Refining a minibinder against a carrier domain-containing protein

The target is a carrier domain-containing protein, or possibly one domain of it: MSTQTVTDTEAEVIAWLKENRDAQVEGIKEKNLIEERILDSMQFLDFIMFLGELVGRDVSTAITVDDLRTVDAIVNFVQVQR

The starting design is a 79-residue helical minibinder: SMLREIREKRKEIFEIAIEYGSGDPAYLDEVFILLFLAVLGGEKAREKLEEVAEYLENKEDKDEVDEMLLEEVKEVLSQ

Structure prediction before any mutation:
């Protein structure tokens, strides 16, 4: 059984964003994902399902838009919800 | 499903926004993220949508995109 760490969670989130968003995501940890439309409503439901897999349960009732604005916010949300 | 209906409304609103060169795409998508979260049972998202509805209702010189977005927000909040 593997234990998820902050570094492992961050890598998985970044990998998802790279795979599911076209274009270059260099410097992604410094970006506002919503203002720059790296995370938008087109793939939002798939993203919520992905985060639920990381947490181990459905997170849709707990998450807020502020949790989605940066990679660090997303990782913090996942770690708090575990 | 309500999620599918919201996705169809998003398509309609974005088509109009592009045609008229109006609206801020990032803002529109943020509101649609809130709409999805509210339908999924997110209480904080519903609270944010109430703020969005009040902002849009009080906005002067609303364009068609503003009016369509307000209508969708109100419809979801009424559920």
């Amino acid at each position: 059984m593997s234990t998820q760490t902050v570094t492992d969670t961050e890598a998985e989130v970044i990998a998802w964003l790279k795979e599911n968003r076209d274009a270059q995501v260099e410097g992604i940890k410094e970006k506002n994902l919503i203002e720059e439309r790296i995370l938008d409503s087109m793939q939002f439901l798939d993203f919520i399902m992905f985060l639920g897999e990381l947490v181990g349960r459905d997170v849709s009732t707990a998450i807020t838009v502020d949790d989605l604005r940066t990679v660090d916010a997303i990782v913090n949300f996942v770690q708090v919800q575990r | 499903s309500m999620l599918r209906e919201i996705r169809e409304k998003r398509k309609e609103i974005f088509e109009i926004a592009i045609e008229y060169g109006s609206g801020d795409p990032a803002y529109l998508d943020e509101v649609f993220i809130l709409l999805f979260l509210a339908v999924l049972g997110g209480e904080k998202a519903r609270e944010k949508l109430e703020e969005v509805a009040e902002y849009l209702e009080n906005k002067e010189d609303k364009d068609e995109v503003d009016e369509m977005l307000l209508e969708e927000v109100k419809e979801v909040l009424s559920q």

The site on the target has a hydrophobic patch made of I34, F44, L45, I63 and V65, next to a loop bearing R37, D40, S41 and M42. The binder's second helix lays I33, L34, F36 and L37 on the patch, while its D29 and E30 form salt bridges with target R37 and R69, respectively. From the first helix, binder L3 touches target L45, and binder R10 joins D29 in hydrogen bonding to target S41. All structures and binding effects described here are computed, and none has been tested by experiment.

1. The first design combines D29E, E30D and G42S, and is predicted to bind far worse than the start. Binder D29 originally engages target R37 and S41, E30 pairs with target R69, and G42 lies at the edge of the site. The acid swaps keep their charge but alter their reach, which may matter for polar contacts. No reliable bound structure emerges to test that idea, and the start remains the best design so far.

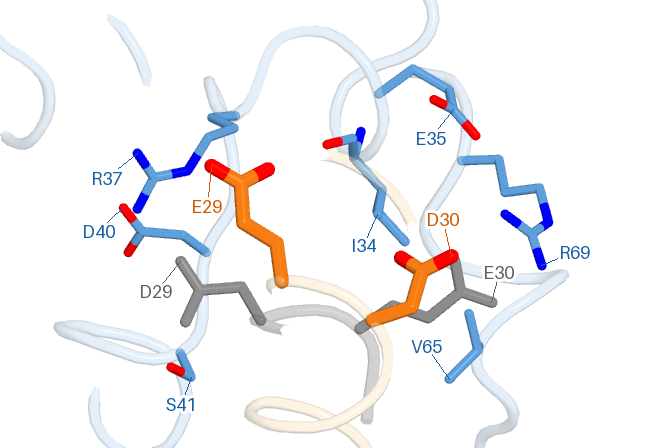
Binder swaps D29E and E30D are laid onto the earlier pose near target R37, S41 and R69, with old side chains gray, new ones orange and target residues blue. Only one of the repeated predictions is pictured each time, with dashes for its possible hydrogen bonds; the text goes by what most predictions agree on, which may be fewer bonds.

2. Swapping in R7G, L34I and L40V is expected to reduce affinity sharply. Beforehand, binder L34 rests on target V65, L40 rests on target S60, and R7 only grazes target L45. Glycine and the beta-branched isoleucine and valine generally favor helices less than the residues they replace, so the binding helices may suffer. The new contacts cannot be modeled with confidence.

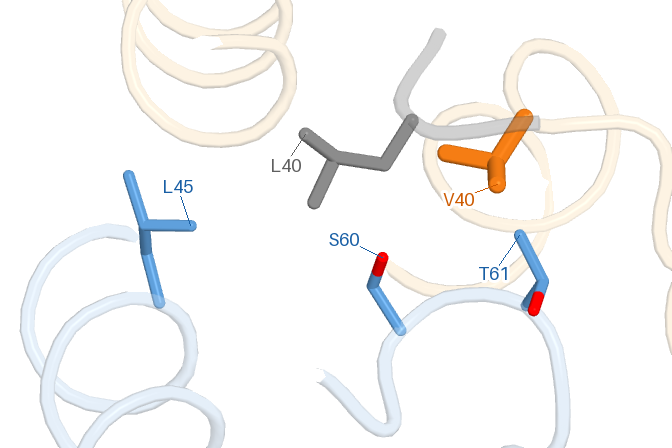
Binder swap L40V is shown beside target L45, S60 and T61.

3. With R10K and F36Y, the design is predicted to bind much worse. Binder K10 keeps the hydrogen bond to target S41 but packs against that serine instead of target M42. Binder Y36 touches target S41, F44 and L45, just as the phenylalanine does. Losing arginine's contact with M42 is a plausible cost, although the two swaps are not separated.

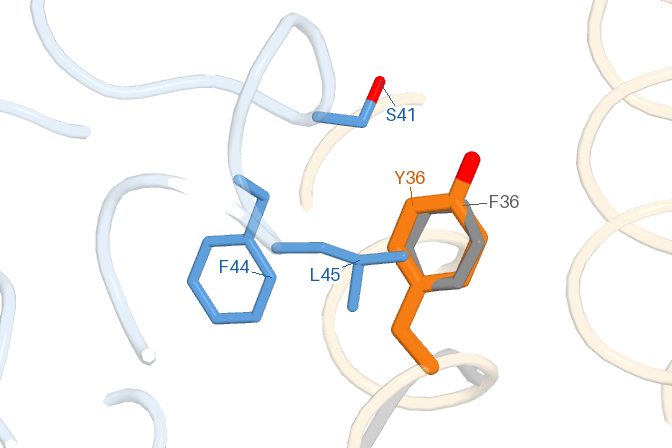
Binder swap F36Y appears with target S41, F44 and L45.

4. A large reduction in affinity is expected from R7V, F14M and E30H. Binder E30 lies against target I34 and V65 and pairs with target R69, whereas H30 merely brushes V65. Binder M14 makes no lasting contact, and P25 and A26 lose their contacts with target R37 and E35. Binder V7 and F36 both gain packing on target M42, apparently too little to offset the losses near the start of the second helix.

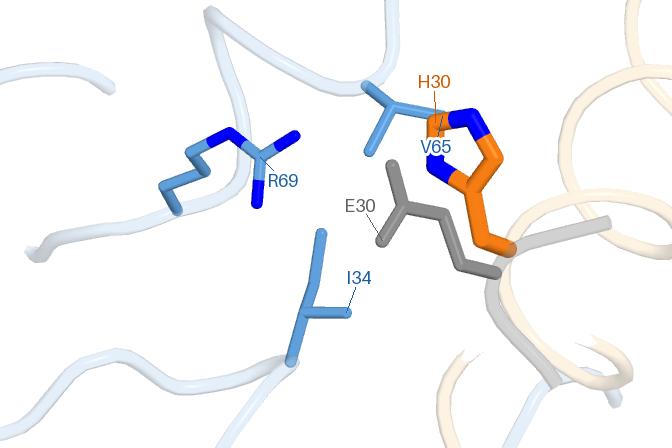
Target I34, V65 and R69 are drawn around binder swap E30H.

5. The design carrying E30R, L40R and K44Q is predicted to bind worse. Binder R30 still touches target I34 and pairs with target E35, but gives up V65 and R69. Binder R40 adds a salt bridge to target D58 and a hydrogen bond to target S60, while Q44 nearly loses target T64. Exposed charges are already well solvated by water, which may explain why the new pairs bring no net gain.

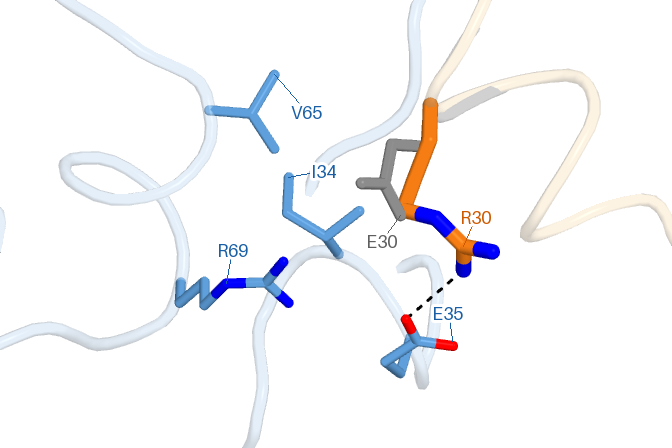
Binder swap E30R is shown among target I34, E35, V65 and R69.

6. Together, R10P, I33A and L37Y are expected to reduce affinity greatly. The original binder residues are central: R10 meets target S41 and M42, and I33 and L37 both lie on target F44. Proline disrupts a helix, alanine removes packing surface, and tyrosine demands more room. Any of these could be responsible, since the design has no dependable bound arrangement to inspect.

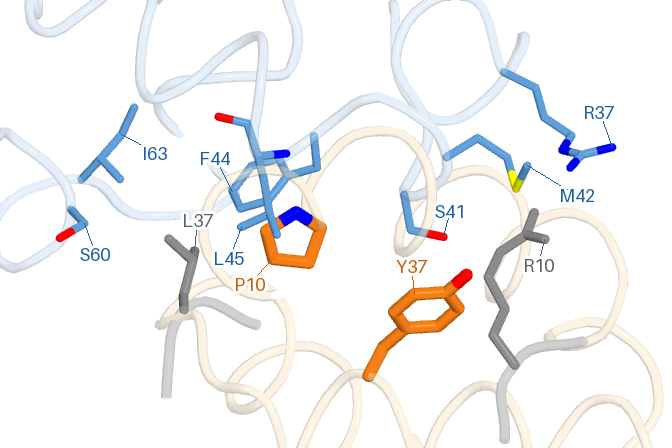
Binder swaps R10P and L37Y are overlaid on the earlier pose near target S41, M42, F44 and I63.

7. Next come E30W and F36M, a pair predicted to bind worse. Binder W30 retains target I34 but loses V65 and the salt bridge to R69, and binder A26 parts from target E35. Binder M36 reaches the same target residues as the phenylalanine: S41, F44 and L45. The cost may lie in the lost charge pair or in replacing a rigid ring with a flexible chain.

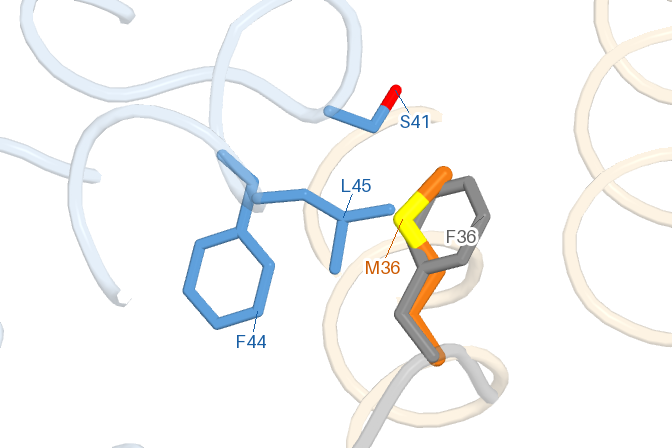
Binder swap F36M is drawn against target S41, F44 and L45.

8. Combining L3Q, E30W and K44F gives a design predicted to bind far worse. The swaps affect binder L3 on target L45, E30 at target R69 and K44 on target T64, and the resulting placement is uncertain. Because E30W also occurs in the milder loss of design 7, its companions here may add to the damage. Polar glutamine, for instance, is a less natural partner for target L45.

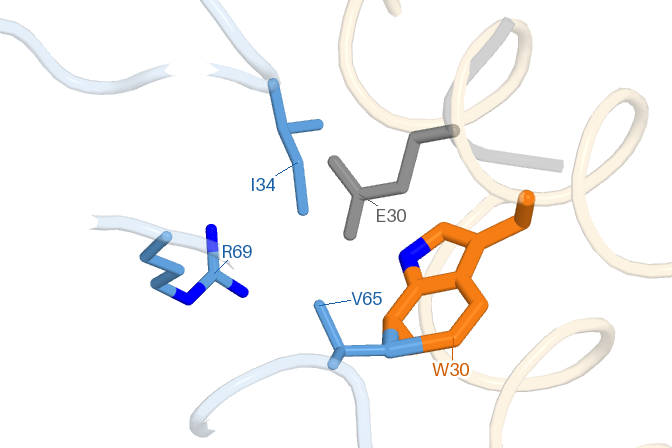
Binder swap E30W appears beside target I34, V65 and R69.

9. Affinity is expected to fall steeply with D29I and E30R. Isoleucine cannot reproduce the side-chain bonds of binder D29 to target R37 and S41, and arginine reverses the charge that faces target R69. No trustworthy complex is obtained, so the loss of these polar contacts is an inferred cause. The start is still the best design so far.

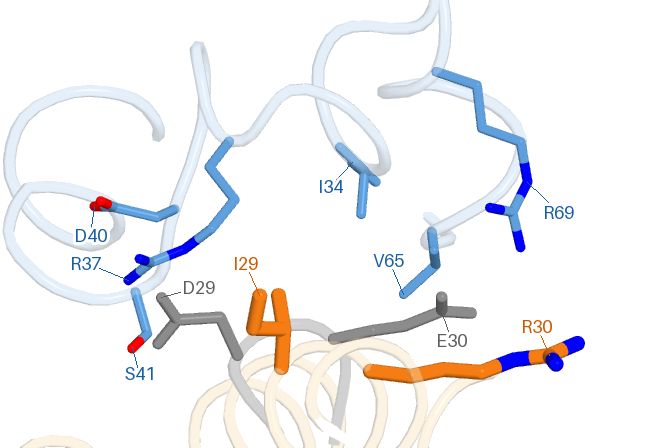
Binder swaps D29I and E30R are placed on the earlier pose with target R37, D40, S41 and R69.

10. The design with I33Y, F36Y and E51K is predicted to bind better. Where binder I33 touches target S41 and F44, Y33 packs against target I34, R37 and F44 and hydrogen bonds to the backbone of I34. Binder Y36 keeps target S41 and F44 but leaves L45, and K51 has no stable target contact. The binder shifts, pairing its R7 with target D46 and its E30 with target R37, while its P25 and A26 lose contacts. Since F36Y also appears in design 3, the benefit plausibly depends on the combination and its new seating. All three swaps carry forward.

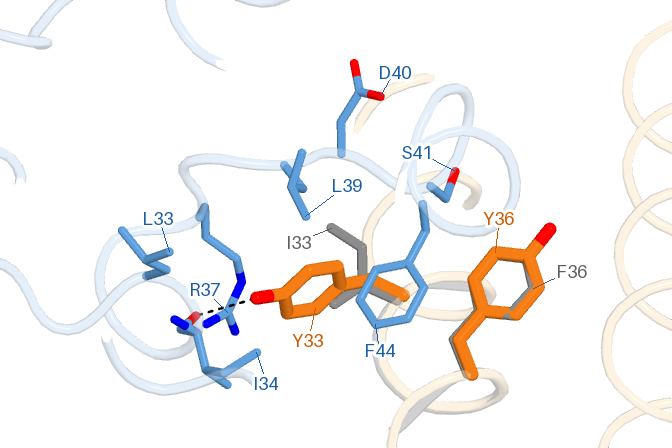
Binder swaps I33Y and F36Y are shown near target I34, R37, S41 and F44, with the old binder laid onto the new pose.

11. Against this new best design, Y33L, L37I and E60K are expected to reduce affinity strongly. Binder L33 loses the backbone hydrogen bond and settles on target I34, F44, V65 and L68. Binder position 37 moves from target I34, F44 and V65 to I48 and T64, while position 60 stays out of contact. The pose shifts again, pulling binder L3 and R7 off target L45 and breaking the bridge to target D46. Those losses may explain the result.

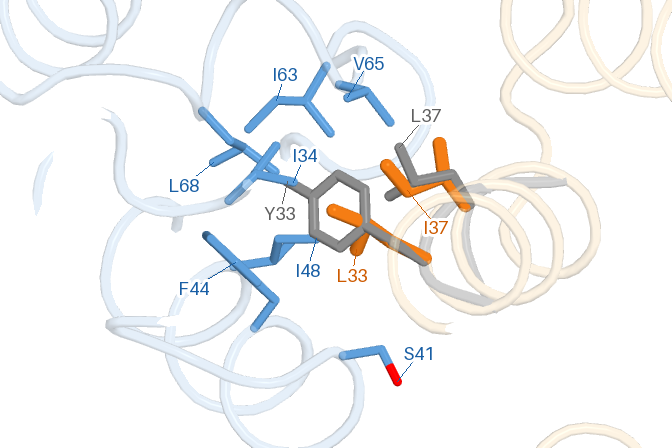
Binder swaps Y33L and L37I appear with target I34, F44, I48 and V65, the old binder being superimposed on the new pose.

12. Pairing Y33L with L34D is expected to enhance affinity. Binder L33 gives up the tyrosine's hydrogen bond but packs along target R37, D40, S41 and F44. Binder L34 has no steady partner in the current pose, whereas D34 forms a salt bridge with target R37, replacing the one from binder E30. Binder R4 also pairs with target D58. The contrast with design 11 suggests that leucine's value at position 33 depends on the swaps around it. This becomes the best design so far.

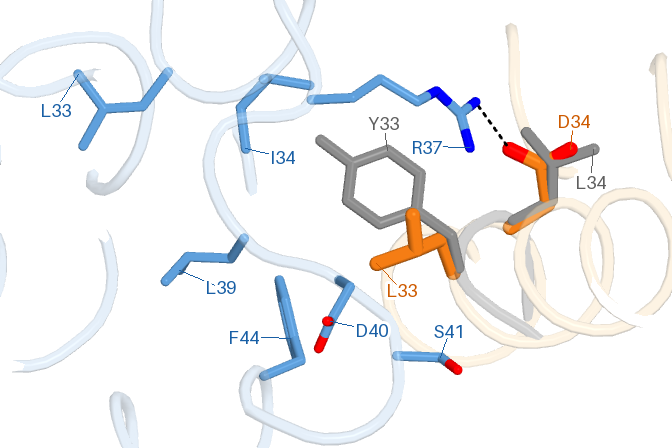
Binder swaps Y33L and L34D are drawn with target I34, R37, D40, S41 and F44.

13. Adding L3Y, R4S and R10P yields a design predicted to bind much worse. All three alter the first helix, where binder L3 and R4 touch target L45, R4 pairs with target D58, and R10 holds target S41 and M42. As in design 6, a proline at position 10 accompanies the loss of any well-defined complex. Helix disruption is a reasonable suspect, though neither design isolates it.

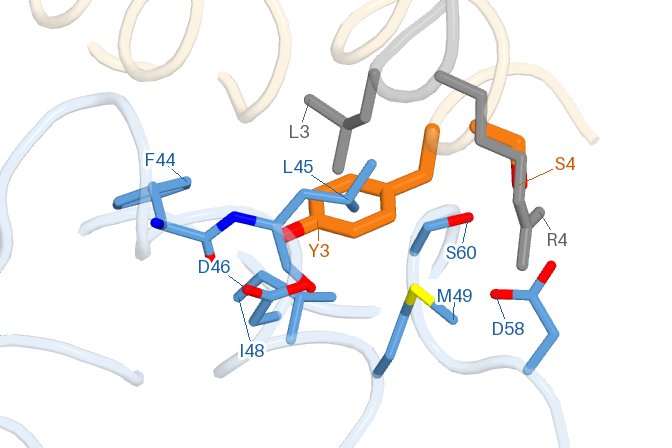
Binder swaps L3Y and R4S are set onto the earlier pose beside target L45, D58 and S60.

14. With I13V, Y20R and E72M, the binder is predicted to bind better. None of these positions makes a lasting target contact before or after. Elsewhere, binder R4 loses its bridge to target D58 and binder L33 loses target S41, so the contacts do not explain the gain. An effect on the binder's own fold is possible. The three swaps join the best design so far.

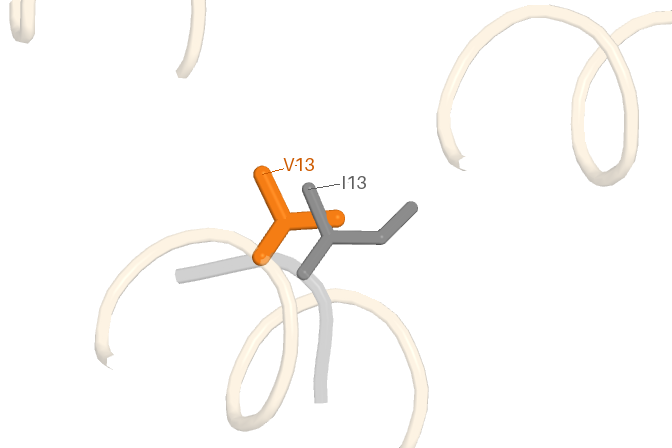
Binder swap I13V is shown with no target residue near enough to draw.

15. The swaps F32L and K44R are expected to reduce affinity. Binder position 32 only skims target S41 with either side chain, and R44 gains a salt bridge to target E35 where the lysine has no steady partner. As in design 5, an added charge pair does not ensure improvement. The interface shows no clear cause, though the smaller leucine might support the binder's core less well.

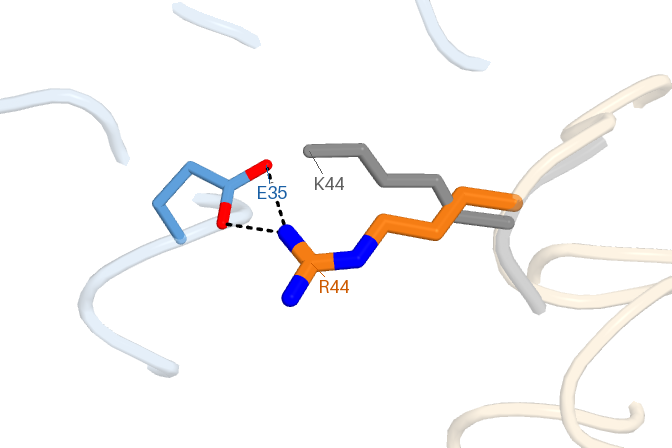
Binder swap K44R is drawn with target E35.

16. A design bearing L33I, L37M and E60K is predicted to bind far worse. Binder I33 stays on target D40 but trades target F44 for S41. Binder M37 keeps the leucine's partners, target I34, F44 and V65, and K60 makes no steady contact. Poorer coverage of target F44 may contribute, but E60K is shared with design 11 and an indirect effect from it cannot be excluded.

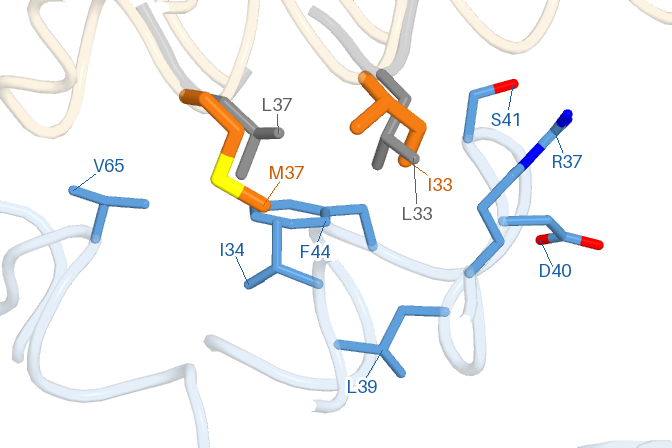
Binder swaps L33I and L37M appear among target I34, D40, S41, F44 and V65.

17. Introducing L3F, L33V and L40N is expected to reduce affinity severely. Before the swaps, binder L3 touches target L45, L33 touches target D40 and F44, and L40 covers target F44, I63 and T64. A shorter valine and a polar asparagine could both weaken packing around F44. This remains an inference, because the binder cannot be placed reliably.

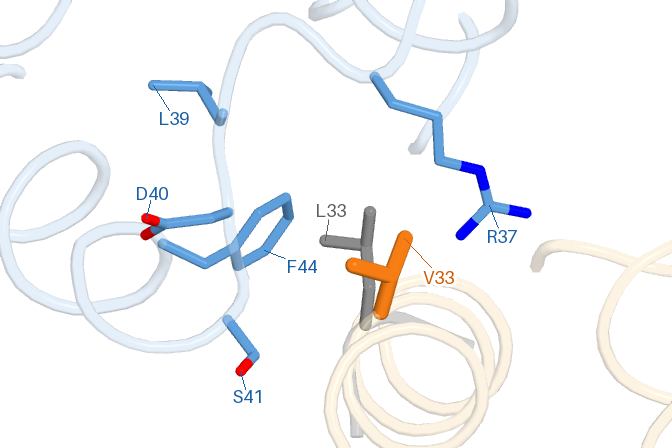
Binder swap L33V is laid onto the earlier pose near target D40, S41 and F44.

The best design overall is design 14: SMLREIREKRKEVFEIAIERGSGDPAYLDEVFLDLYLAVLGGEKAREKLEKVAEYLENKEDKDEVDEMLLEMVKEVLSQ

It carries I13V, Y20R, I33L, L34D, F36Y, E51K and E72M relative to the start. It is predicted to bind far better than the start, and its interface is modeled with confidence.

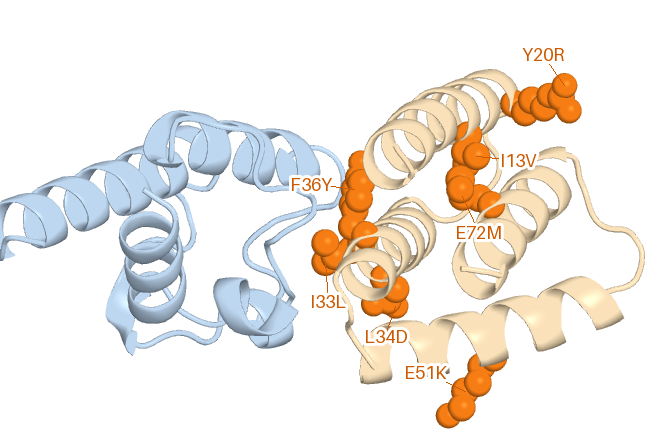
The whole final complex shows the target in pale blue and the binder in pale orange, with side chains that differ from the start as orange spheres.

The predictions favor a binder that surrounds target F44 with hydrophobic side chains from one helix. Binder L33, Y36, L37 and L40 all touch it, with L37 extending to target I34 and V65 and L40 to target I63 and T64. The favored designs keep leucine at 37 and 40 and an aromatic ring at 36, while position 33 accepts tyrosine or leucine depending on its neighbors.

Around that core, the models favor aspartate at binder position 29 and arginine at 10, both hydrogen bonding to target S41. Binder L3 and R7 cover target L45, and R7 pairs with target D46. Aspartate at binder position 34 can reach target R37, although that bridge is not among the final design's steady contacts.

The predictions disfavor proline or glycine in the first helix, smaller or polar replacements for the leucines around target F44, and reliance on extra salt bridges at the rim. Even conservative swaps at binder positions 10, 29 and 37 appear in designs with large predicted losses. Because every design changes several residues, these preferences are best supported in the combinations where they occur.